A histidine on a helical face, with tyrosines and basic side chains nearby, marks the binding site on a probable type II DNA modification enzyme from Vagococcus. All structures and outcomes here are computed rather than measured, with binding predicted from how a model scores the interface.

Target sequence, possibly a single domain of the enzyme: MMTKILENEWAYQKYFVMAHSQKEYLYIRQLFSTTNENLEEEFKEAILHAEQTPPTKGSLTNAYQHVWGYFKKCATSEEKEKFQALLNSLPLDEEDIRSFCQNLSIKYDKKYLLQSRILFPK

Starting design, an 88-residue minibinder: ELDALRPLSAEELSRLSLDELREYAEEFYDAARRRGASTNRDVAAFFKEFFGYDSPAASASFYPDPRELAYDLLIDAALQYDPDYLNQ

In silico complex, binder last:
């Protein structure tokens, strides 16, 4: 039961952590792959570390490329061009790519993204 | 049907831009799908078959869309060769 609660929380946090720190992202993936009696504590600590880590162009680009994957089959050519332009401007004006992807998540009813911290923090 | 896609080494993957690596990931995923892959477990198994090695991070990854796991496995491989692949 606790592990499933933490797995759901990880699904919420995953792309946010990826945007901030590939190191913490890989660490958390390892935590869920092993038996760990301290899973909850280590998971929460890693999230805090990611929150304190300034994102880079590379980490933001990687995270938003994953997000874009959810729209690839449904997006128009104009939406793809705008996404690419916003991606190329990173790390500047991150709120613009975030807002754009928020709108696409709603437009295309992408339920996983509607529950993701990177776009829709609780 | 026979695919022109060949397995790239970790070094070759690390030399791709993120856009190029994403496109390679899409081709890899499409090849896996043609072989009947439909789950994260299937994608990880095909990755091992296609490249000949396990990614250490692949065994516990879960994604609602296995395409995203495919991309993540390739990022992992590039990082194993070049730990700074995403740092700039």
């Amino acid at each position: 039961m606790m592990t499933k609660i933490l797995e759901n929380e990880w699904a919420y946090q995953k792309y946010f952590v990826m945007a901030h720190s590939q190191k913490e992202y890989l660490y958390i993936r390892q935590l869920f792959s092993t038996t760990n009696e301290n899973l909850e504590e280590e998971f929460k600590e890693a999230i805090l570390h990611a929150e304190q880590t300034p994102p880079t162009k590379g980490s933001l680009t990687n995270a938003y490329q994953h997000v874009w994957g959810y729209f690839k089959k449904c997006a128009t050519s104009e939406e793809k061009e705008k996404f690419q332009a916003l991606l190329n401007s990173l790390p500047l004006d991150e709120e613009d790519i975030r807002s754009f992807c928020q709108n696409l998540s709603i437009k295309y009813d992408k339920k996983y993204l509607l529950q993701s911290r990177i776009l829709f923090p609780k | 049907e026979l695919d022109a896609l060949r397995p790239l080494s970790a070094e070759e993957l690390s030399r791709l831009s993120l856009d190029e690596l994403r496109e390679y990931a899409e081709e890899f995923y499409d090849a896996a799908r043609r072989r009947g892959a439909s789950t994260n477990r299937d994608v990880a198994a095909f990755f091992k078959e296609f490249f000949g090695y396990d990614s250490p991070a692949a065994s516990a990854s879960f994604y609602p869309d296995p395409r995203e796991l495919a991309y993540d496995l390739l990022i992992d491989a590039a990082l194993q060769y070049d730990p700074d692949y995403l740092n700039q």

Helix 4 of the starting binder meets that histidine, target His66, through Glu68 and Tyr71, while its Asp72 and Asp76 form salt bridges with target Arg29. On binder helix 2, Leu18 rests against target Thr61, and Arg22 and Glu26 both lie near target Lys72. All mutations are in the binder, and each trial modifies the running best, initially this design.

Trial 1 combines D19E, R22F and R35A, all in helix 2, and is expected to help greatly. Phe22 lies against target Gln65 and His66, replacing an arginine that held a positive charge near target Lys72. Glu19 gives up the aspartate's hydrogen bonds to target Gln65 and Gln84, and position 35 has no stable contact in either form. Binder Glu68 also trades its hydrogen bond with target His66 for polar contacts with Lys14 and Tyr15. Exchanging repulsion for aromatic packing is a plausible source of the gain, although no mutation is isolated. All three are carried forward.

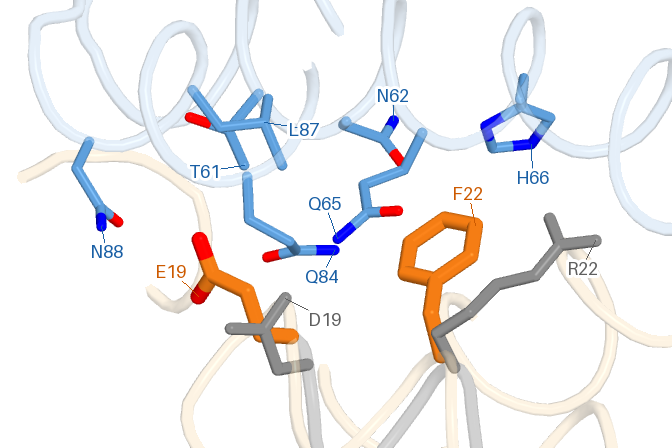
R22F and D19E near target Gln65, His66 and Gln84, with old side chains in gray, new ones in orange and target residues in blue. Throughout, dashed lines are the polar contacts of just the one model drawn; the text follows the consensus of the predictions, so the two can differ.

Trial 2, with P56E, I75N and Q88W, is far inferior by the score. The original residues only graze the target, and the variant cannot be placed reliably, so contacts do not explain the result. A polar replacement for Ile75 might disturb the packing of binder helix 4.

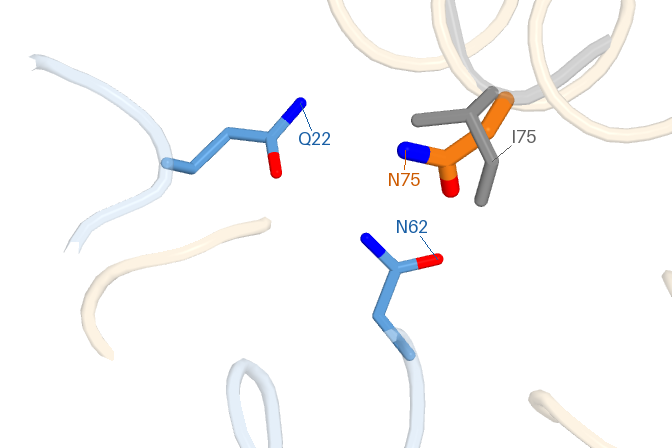
I75N beside target Gln22 and Asn62, with the variant superimposed on the earlier design's pose.

In trial 3, F22W alone is expected to hurt severely. Tryptophan contacts target Gln65 and His66 just as phenylalanine does, but binder Tyr71 parts from target Gly69, and binder Ala60 from target Arg29. The larger ring may keep neighbouring residues from seating closely.

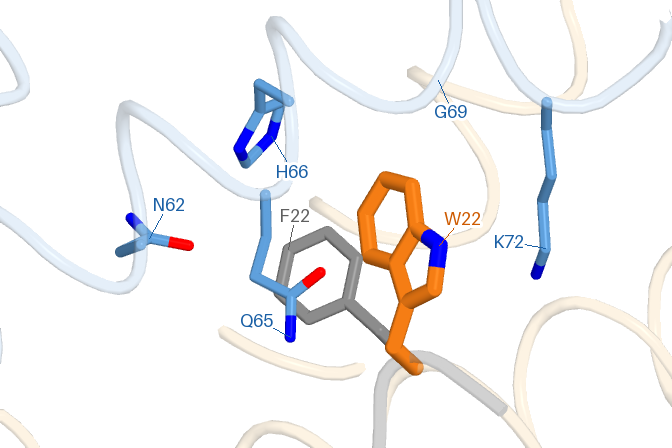
F22W with target Gln65, His66, Gly69 and Lys72.

Trial 4 introduces E26R, L79Y and Q88M and scores as inferior to the running best. Tyr79 in helix 4 keeps the leucine's contact with target Gln22 and adds Leu26, while the terminal Met88 remains peripheral. Arg26, however, turns a salt bridge with target Lys72 into a meeting of like charges, and binder Tyr71 loses its packing against target His66 and Gly69. These losses probably outweigh the added surface.

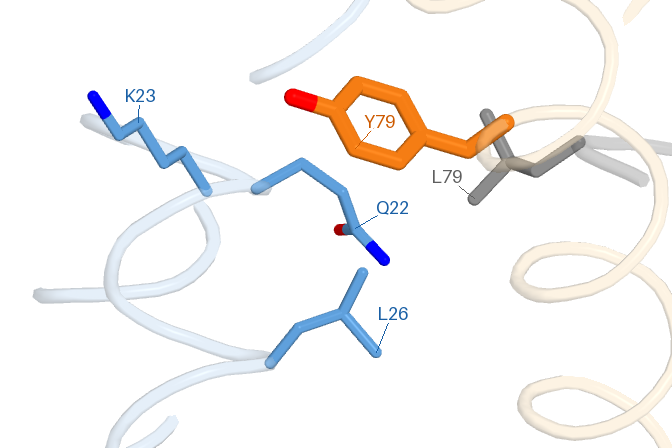
L79Y next to target Gln22, Lys23 and Leu26.

A60G, D72E and D76Y, combined in trial 5, are expected to hurt considerably. Glu72 preserves the aspartate's bonds to target Tyr25, His66 and Arg29. Tyr76 forfeits the other salt bridge to that arginine, and Gly60 lacks the methyl group that lay against it. The missing charge at position 76 is a likely contributor, though it is not separated here.

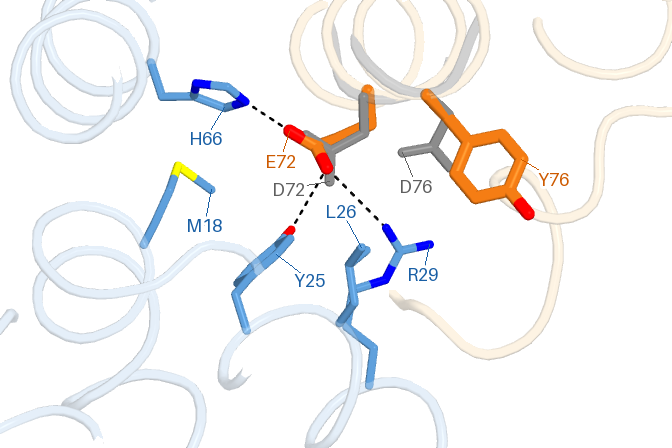
D72E and D76Y with target Tyr25, Leu26, Arg29 and His66.

Trial 6 makes F22E, P64A and E68D, giving a design much inferior by the score. Glu22 gains a salt bridge to target Lys72 but loses the ring's contact with His66. In the binder loop, Ala64 still touches target Tyr112, and on helix 4 Asp68 still reaches target Lys14 and Tyr15. The new ion pair may be poor compensation for the lost nonpolar surface.

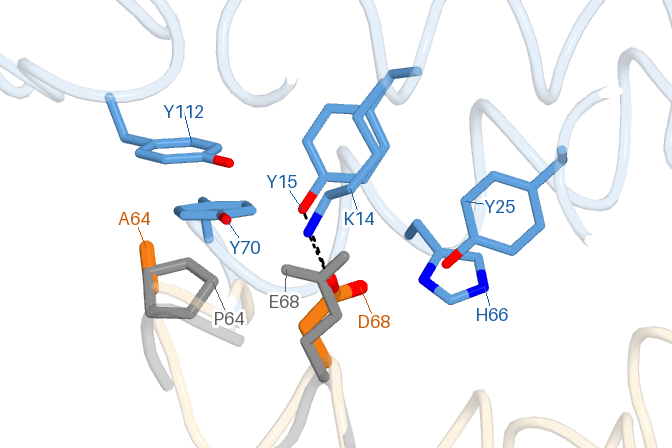
E68D and P64A among target Lys14, Tyr15, His66 and Tyr112.

For trial 7, L18E, Y63T and R67Q are together expected to hurt badly, and no dependable binding geometry emerges. In the running best, Leu18 nestles against target Gly58, Thr61 and Asn62, Arg67 lies on target Gly69, and Tyr63 is marginal. A carboxylate in the leucine's place would have to shed water, which could account for part of the loss.

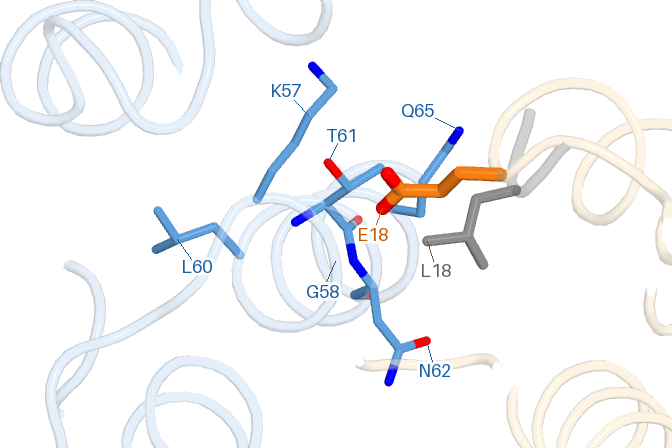
L18E near target Gly58, Thr61 and Asn62, with the variant overlaid on the earlier design's pose.

Trial 8 carries R67N, D72Q and Q88E and is far inferior by the score. Its placement is uncertain, leaving only the old contacts to interpret. Binder Asp72 hydrogen-bonds to target Tyr25 and His66 while pairing with Arg29, a network that a longer, neutral amide is unlikely to reproduce. The other mutations may also contribute.

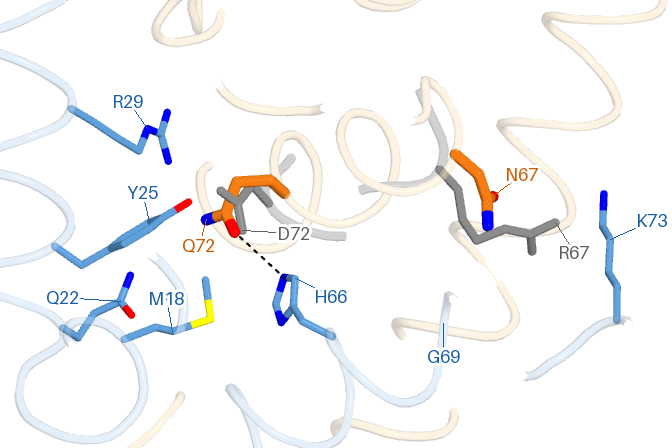
D72Q and R67N with target Tyr25, Arg29, His66, Gly69 and Lys73.

The single loop mutation of trial 9, A60L, is expected to make little difference. Alanine touches target Arg29, whereas leucine makes no lasting contact, which suggests that this small patch of packing is dispensable. The running best keeps Ala60.

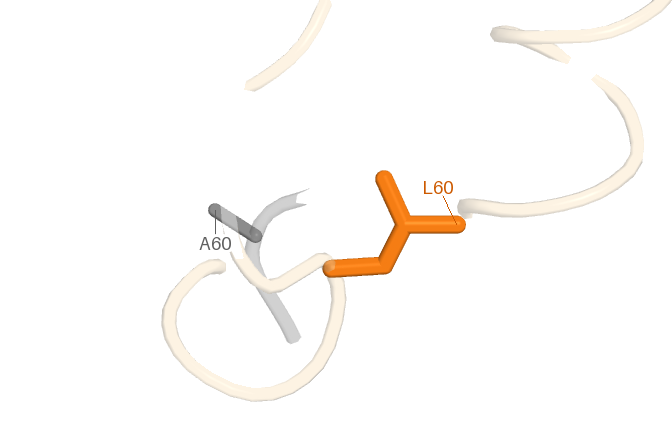
A60L, with the old binder overlaid on the new pose and no target residue near enough to draw.

Y71T, alone in trial 10, is expected to hurt substantially. The tyrosine on helix 4 covers target His66 and Gly69, while threonine scarcely reaches the histidine. Packing is also lost between binder Glu26 and target Lys72, and between binder Asp72 and target Tyr25. Glycine leaves an open patch on a helix surface, and a broad ring probably fills it in a way that a short, branched side chain cannot.

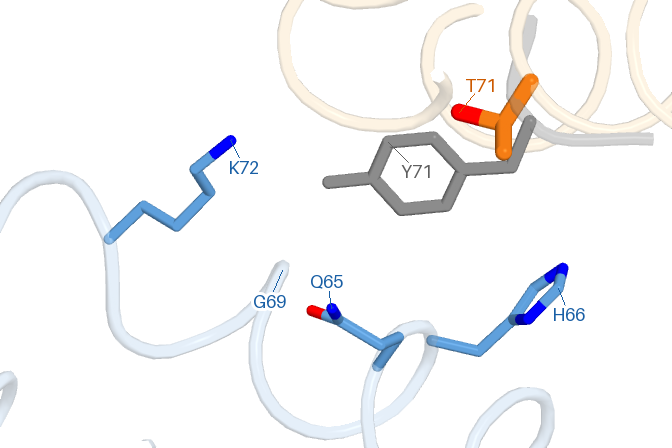
Y71T opposite target Gln65, His66, Gly69 and Lys72.

With E26A, E68R and D76N, trial 11 is greatly inferior by the score and yields no trustworthy arrangement of the complex. The three original acids pair with target Lys72, Lys14 and Arg29, respectively. Neutralizing two and reversing the other presumably spoils the charge match with this basic surface.

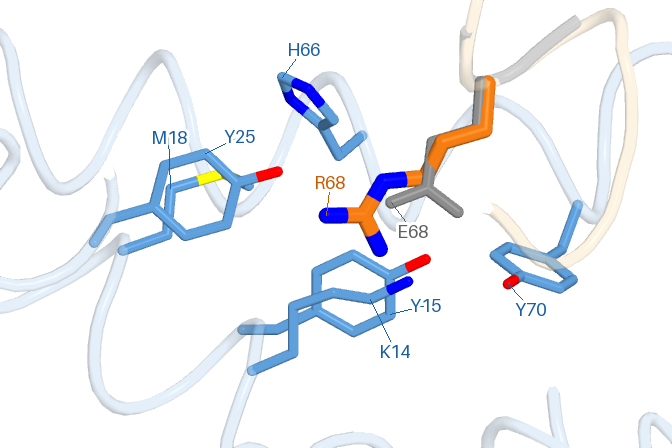
E68R near target Lys14, Tyr15, His66 and Tyr70, with the variant placed on the earlier design's pose.

Trial 12 makes E26D alone, which is expected to help. The shorter acid keeps the salt bridge to target Lys72 while giving up the glutamate's packing against it. Elsewhere, binder Glu68 gains contact with target Tyr70, but loses its salt bridge to Lys14 and its packing with Tyr15. Aspartate may hold the charge in place with less flexibility to surrender, although the contacts do not settle the cause. Asp26 joins the running best.

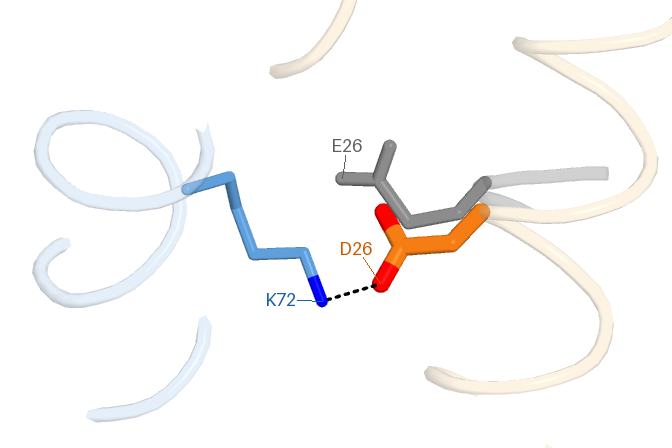
E26D beside target Lys72.

Trial 13 applies A60L to this updated design and is about level with it by the score. Position 60 again loses contact with target Arg29. Binder Phe62 picks up target Trp10 and Phe32, while binder Leu18 leaves target Gly58, with no evident net benefit. The mutation is not retained.

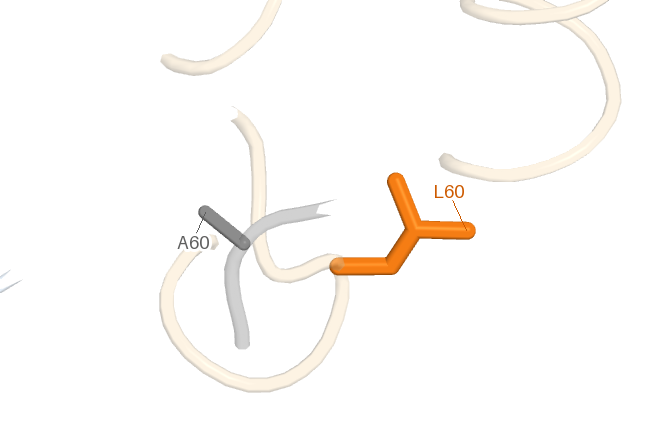
A60L with the old binder superimposed on the new pose, where no target residue lies within drawing range.

In trial 14, the set L18E, F22E and R67L is expected to hurt heavily, and the model finds no convincing way to seat the variant. Both nonpolar contacts of helix 2 become acidic, close to the binder's own Glu19 and Asp26, and the arginine that lay against target Gly69 and Lys72 is replaced. Lost packing and crowded negative charge are both plausible causes.

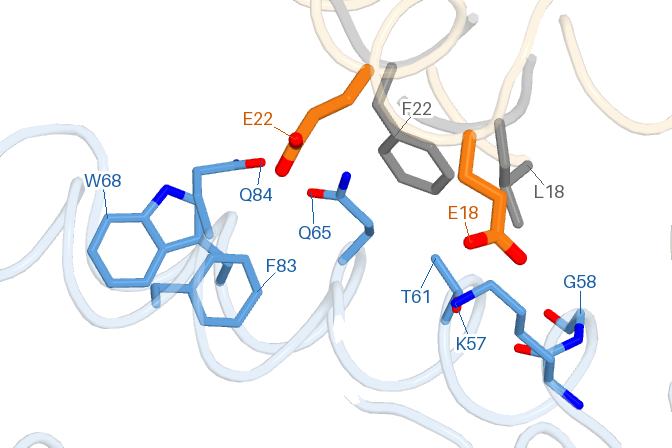
L18E and F22E near target Gly58, Thr61 and Gln65, with the variant overlaid on the earlier design's pose.

Trial 15 joins E19D, F22E and R67A and comes out far inferior by the score. Asp19 recovers a hydrogen bond to target Gln84. Glu22 pairs with target Lys72 in place of the ring's contacts with Gln65 and His66. Meanwhile Ala67 no longer reaches the target, and binder Leu18 loses target Gly58 and Asn62. As in trial 6, added polar bonds apparently fail to make up for lost packing.

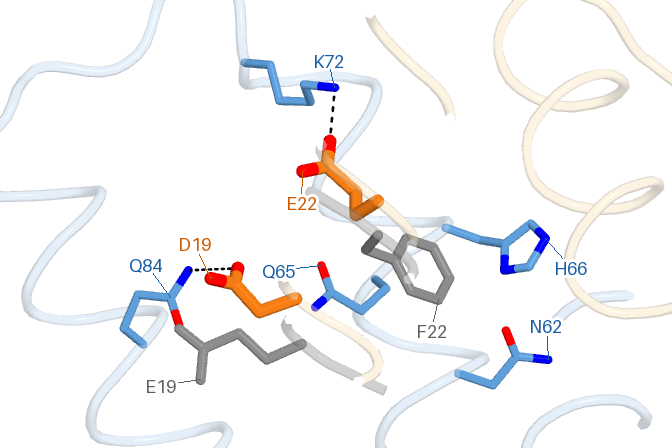
F22E and E19D with target Gln65, His66, Lys72 and Gln84.

E19N, A57I and D76E, in trial 16, are expected neither to help nor to hurt appreciably. Asn19 hydrogen-bonds to target Gln65 and Gln84, and the loop residue Ile57 leans on target Arg29, where their predecessors made only glancing contact. Glu76 keeps the salt bridge to that arginine and also touches target Leu26. Packing lost at binder Leu18, Ala60 and Pro64 may offset these gains, and the running best is unchanged.

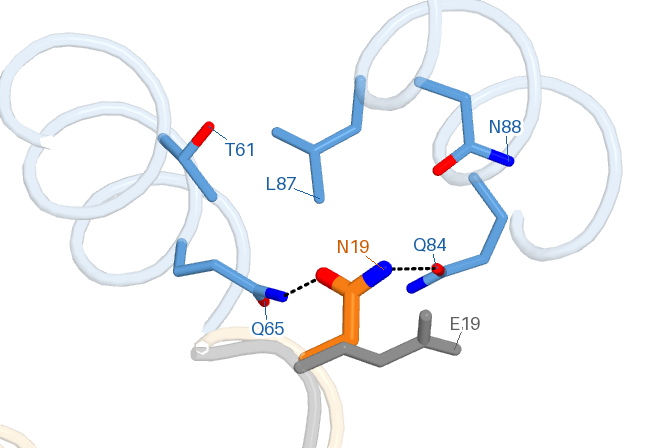
E19N near target Thr61, Gln65 and Gln84.

Trial 17 isolates D76Q, which is markedly inferior by the score. Glutamine only brushes target Leu26 and Arg29, and the salt bridge disappears. Glutamate is tolerated here in trial 16, whereas every variant with a neutral residue at this position fares poorly, so charge seems to matter more than length.

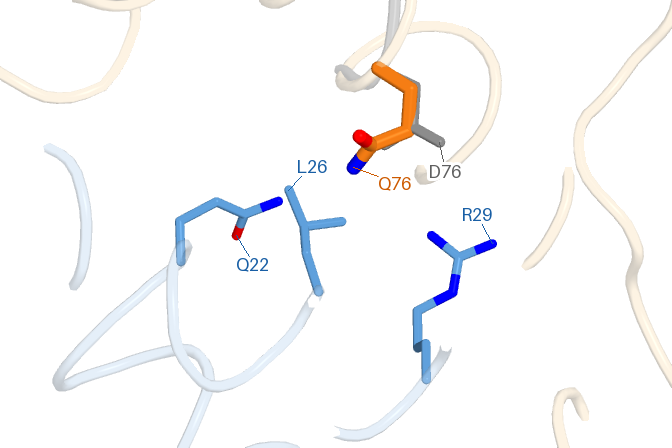
D76Q with target Gln22, Leu26 and Arg29.

The mutations of trial 18, F22N, R67W and E68Y, are expected to hurt a great deal. Asn22 hydrogen-bonds to target Lys72 but leaves His66. Trp67 removes a positive charge near target Lys73 and still meets Gly69. Tyr68 drops the hydrogen bond to target Tyr15, bonds to the backbone of Tyr70 and also reaches Gly69, which binder Tyr71 no longer covers. The new rings may crowd Tyr71, though this cannot be separated from the loss of Phe22.

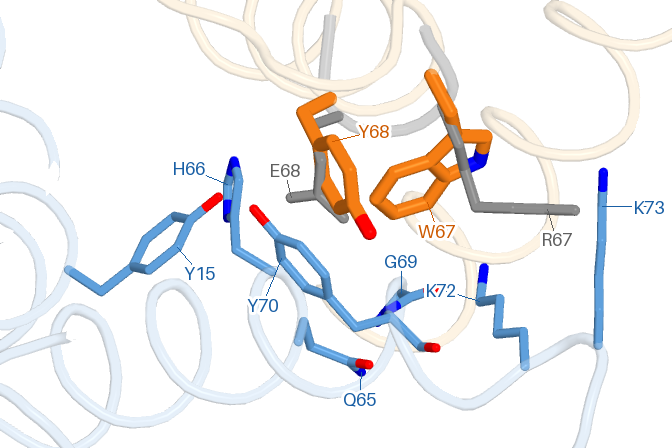
E68Y and R67W among target Tyr15, His66, Gly69, Tyr70 and Lys73.

Trial 19, comprising E19S, F22L and L86H, is far inferior by the score, with a complex too uncertain to interpret. In the running best, Glu19 hardly engages the target, but Leu86 in the terminal loop lies against target Gln22 and Asn62. A more polar residue there, the missing ring at position 22, or both could be responsible.

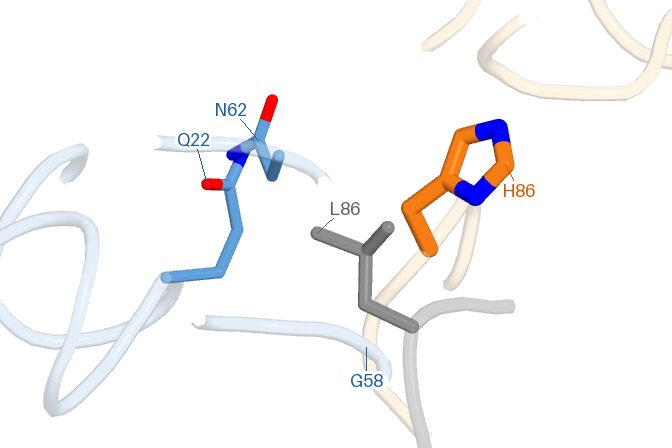
L86H beside target Gln22, Gly58 and Asn62.

The overall best is the design from trial 12, carrying D19E, R22F, E26D and R35A. It is far superior to the start by the score, and its interface is predicted with confidence.

Final sequence: ELDALRPLSAEELSRLSLEELFEYADEFYDAARRAGASTNRDVAAFFKEFFGYDSPAASASFYPDPRELAYDLLIDAALQYDPDYLNQ

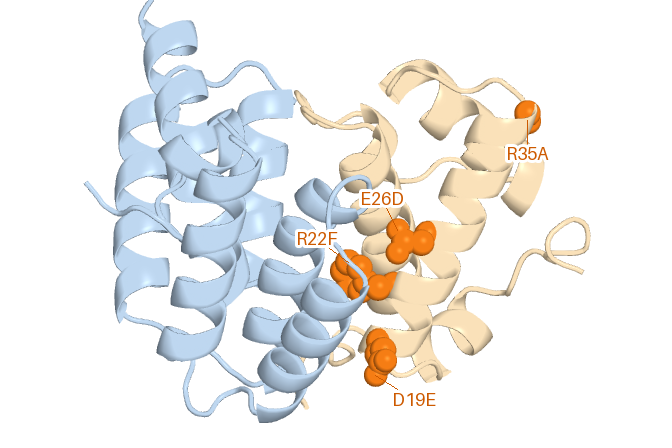
The whole final complex, with the target in pale blue, the binder in pale orange and side chains that differ from the start as orange spheres.

Against this target, the predictions favor aromatic packing around target His66, flanked by acids that meet the basic residues. The binder's preferred rings are Phe22 and Tyr71, and single mutations argue against both a larger ring at 22 and a small side chain at 71. Among the acids, aspartate is favored over glutamate at 26, opposite target Lys72, and a carboxylate at 76, opposite target Arg29. Combined mutations give less direct support for keeping binder Glu68 and Asp72 in their hydrogen-bond networks, and Leu18 and Leu86 as nonpolar contacts near target Asn62. Binder position 60 accepts either alanine or leucine. The changes to avoid, according to the predictions, are neutralizing or reversing the interface acids and trading the nonpolar packing of helix 2 for extra hydrogen bonds or salt bridges.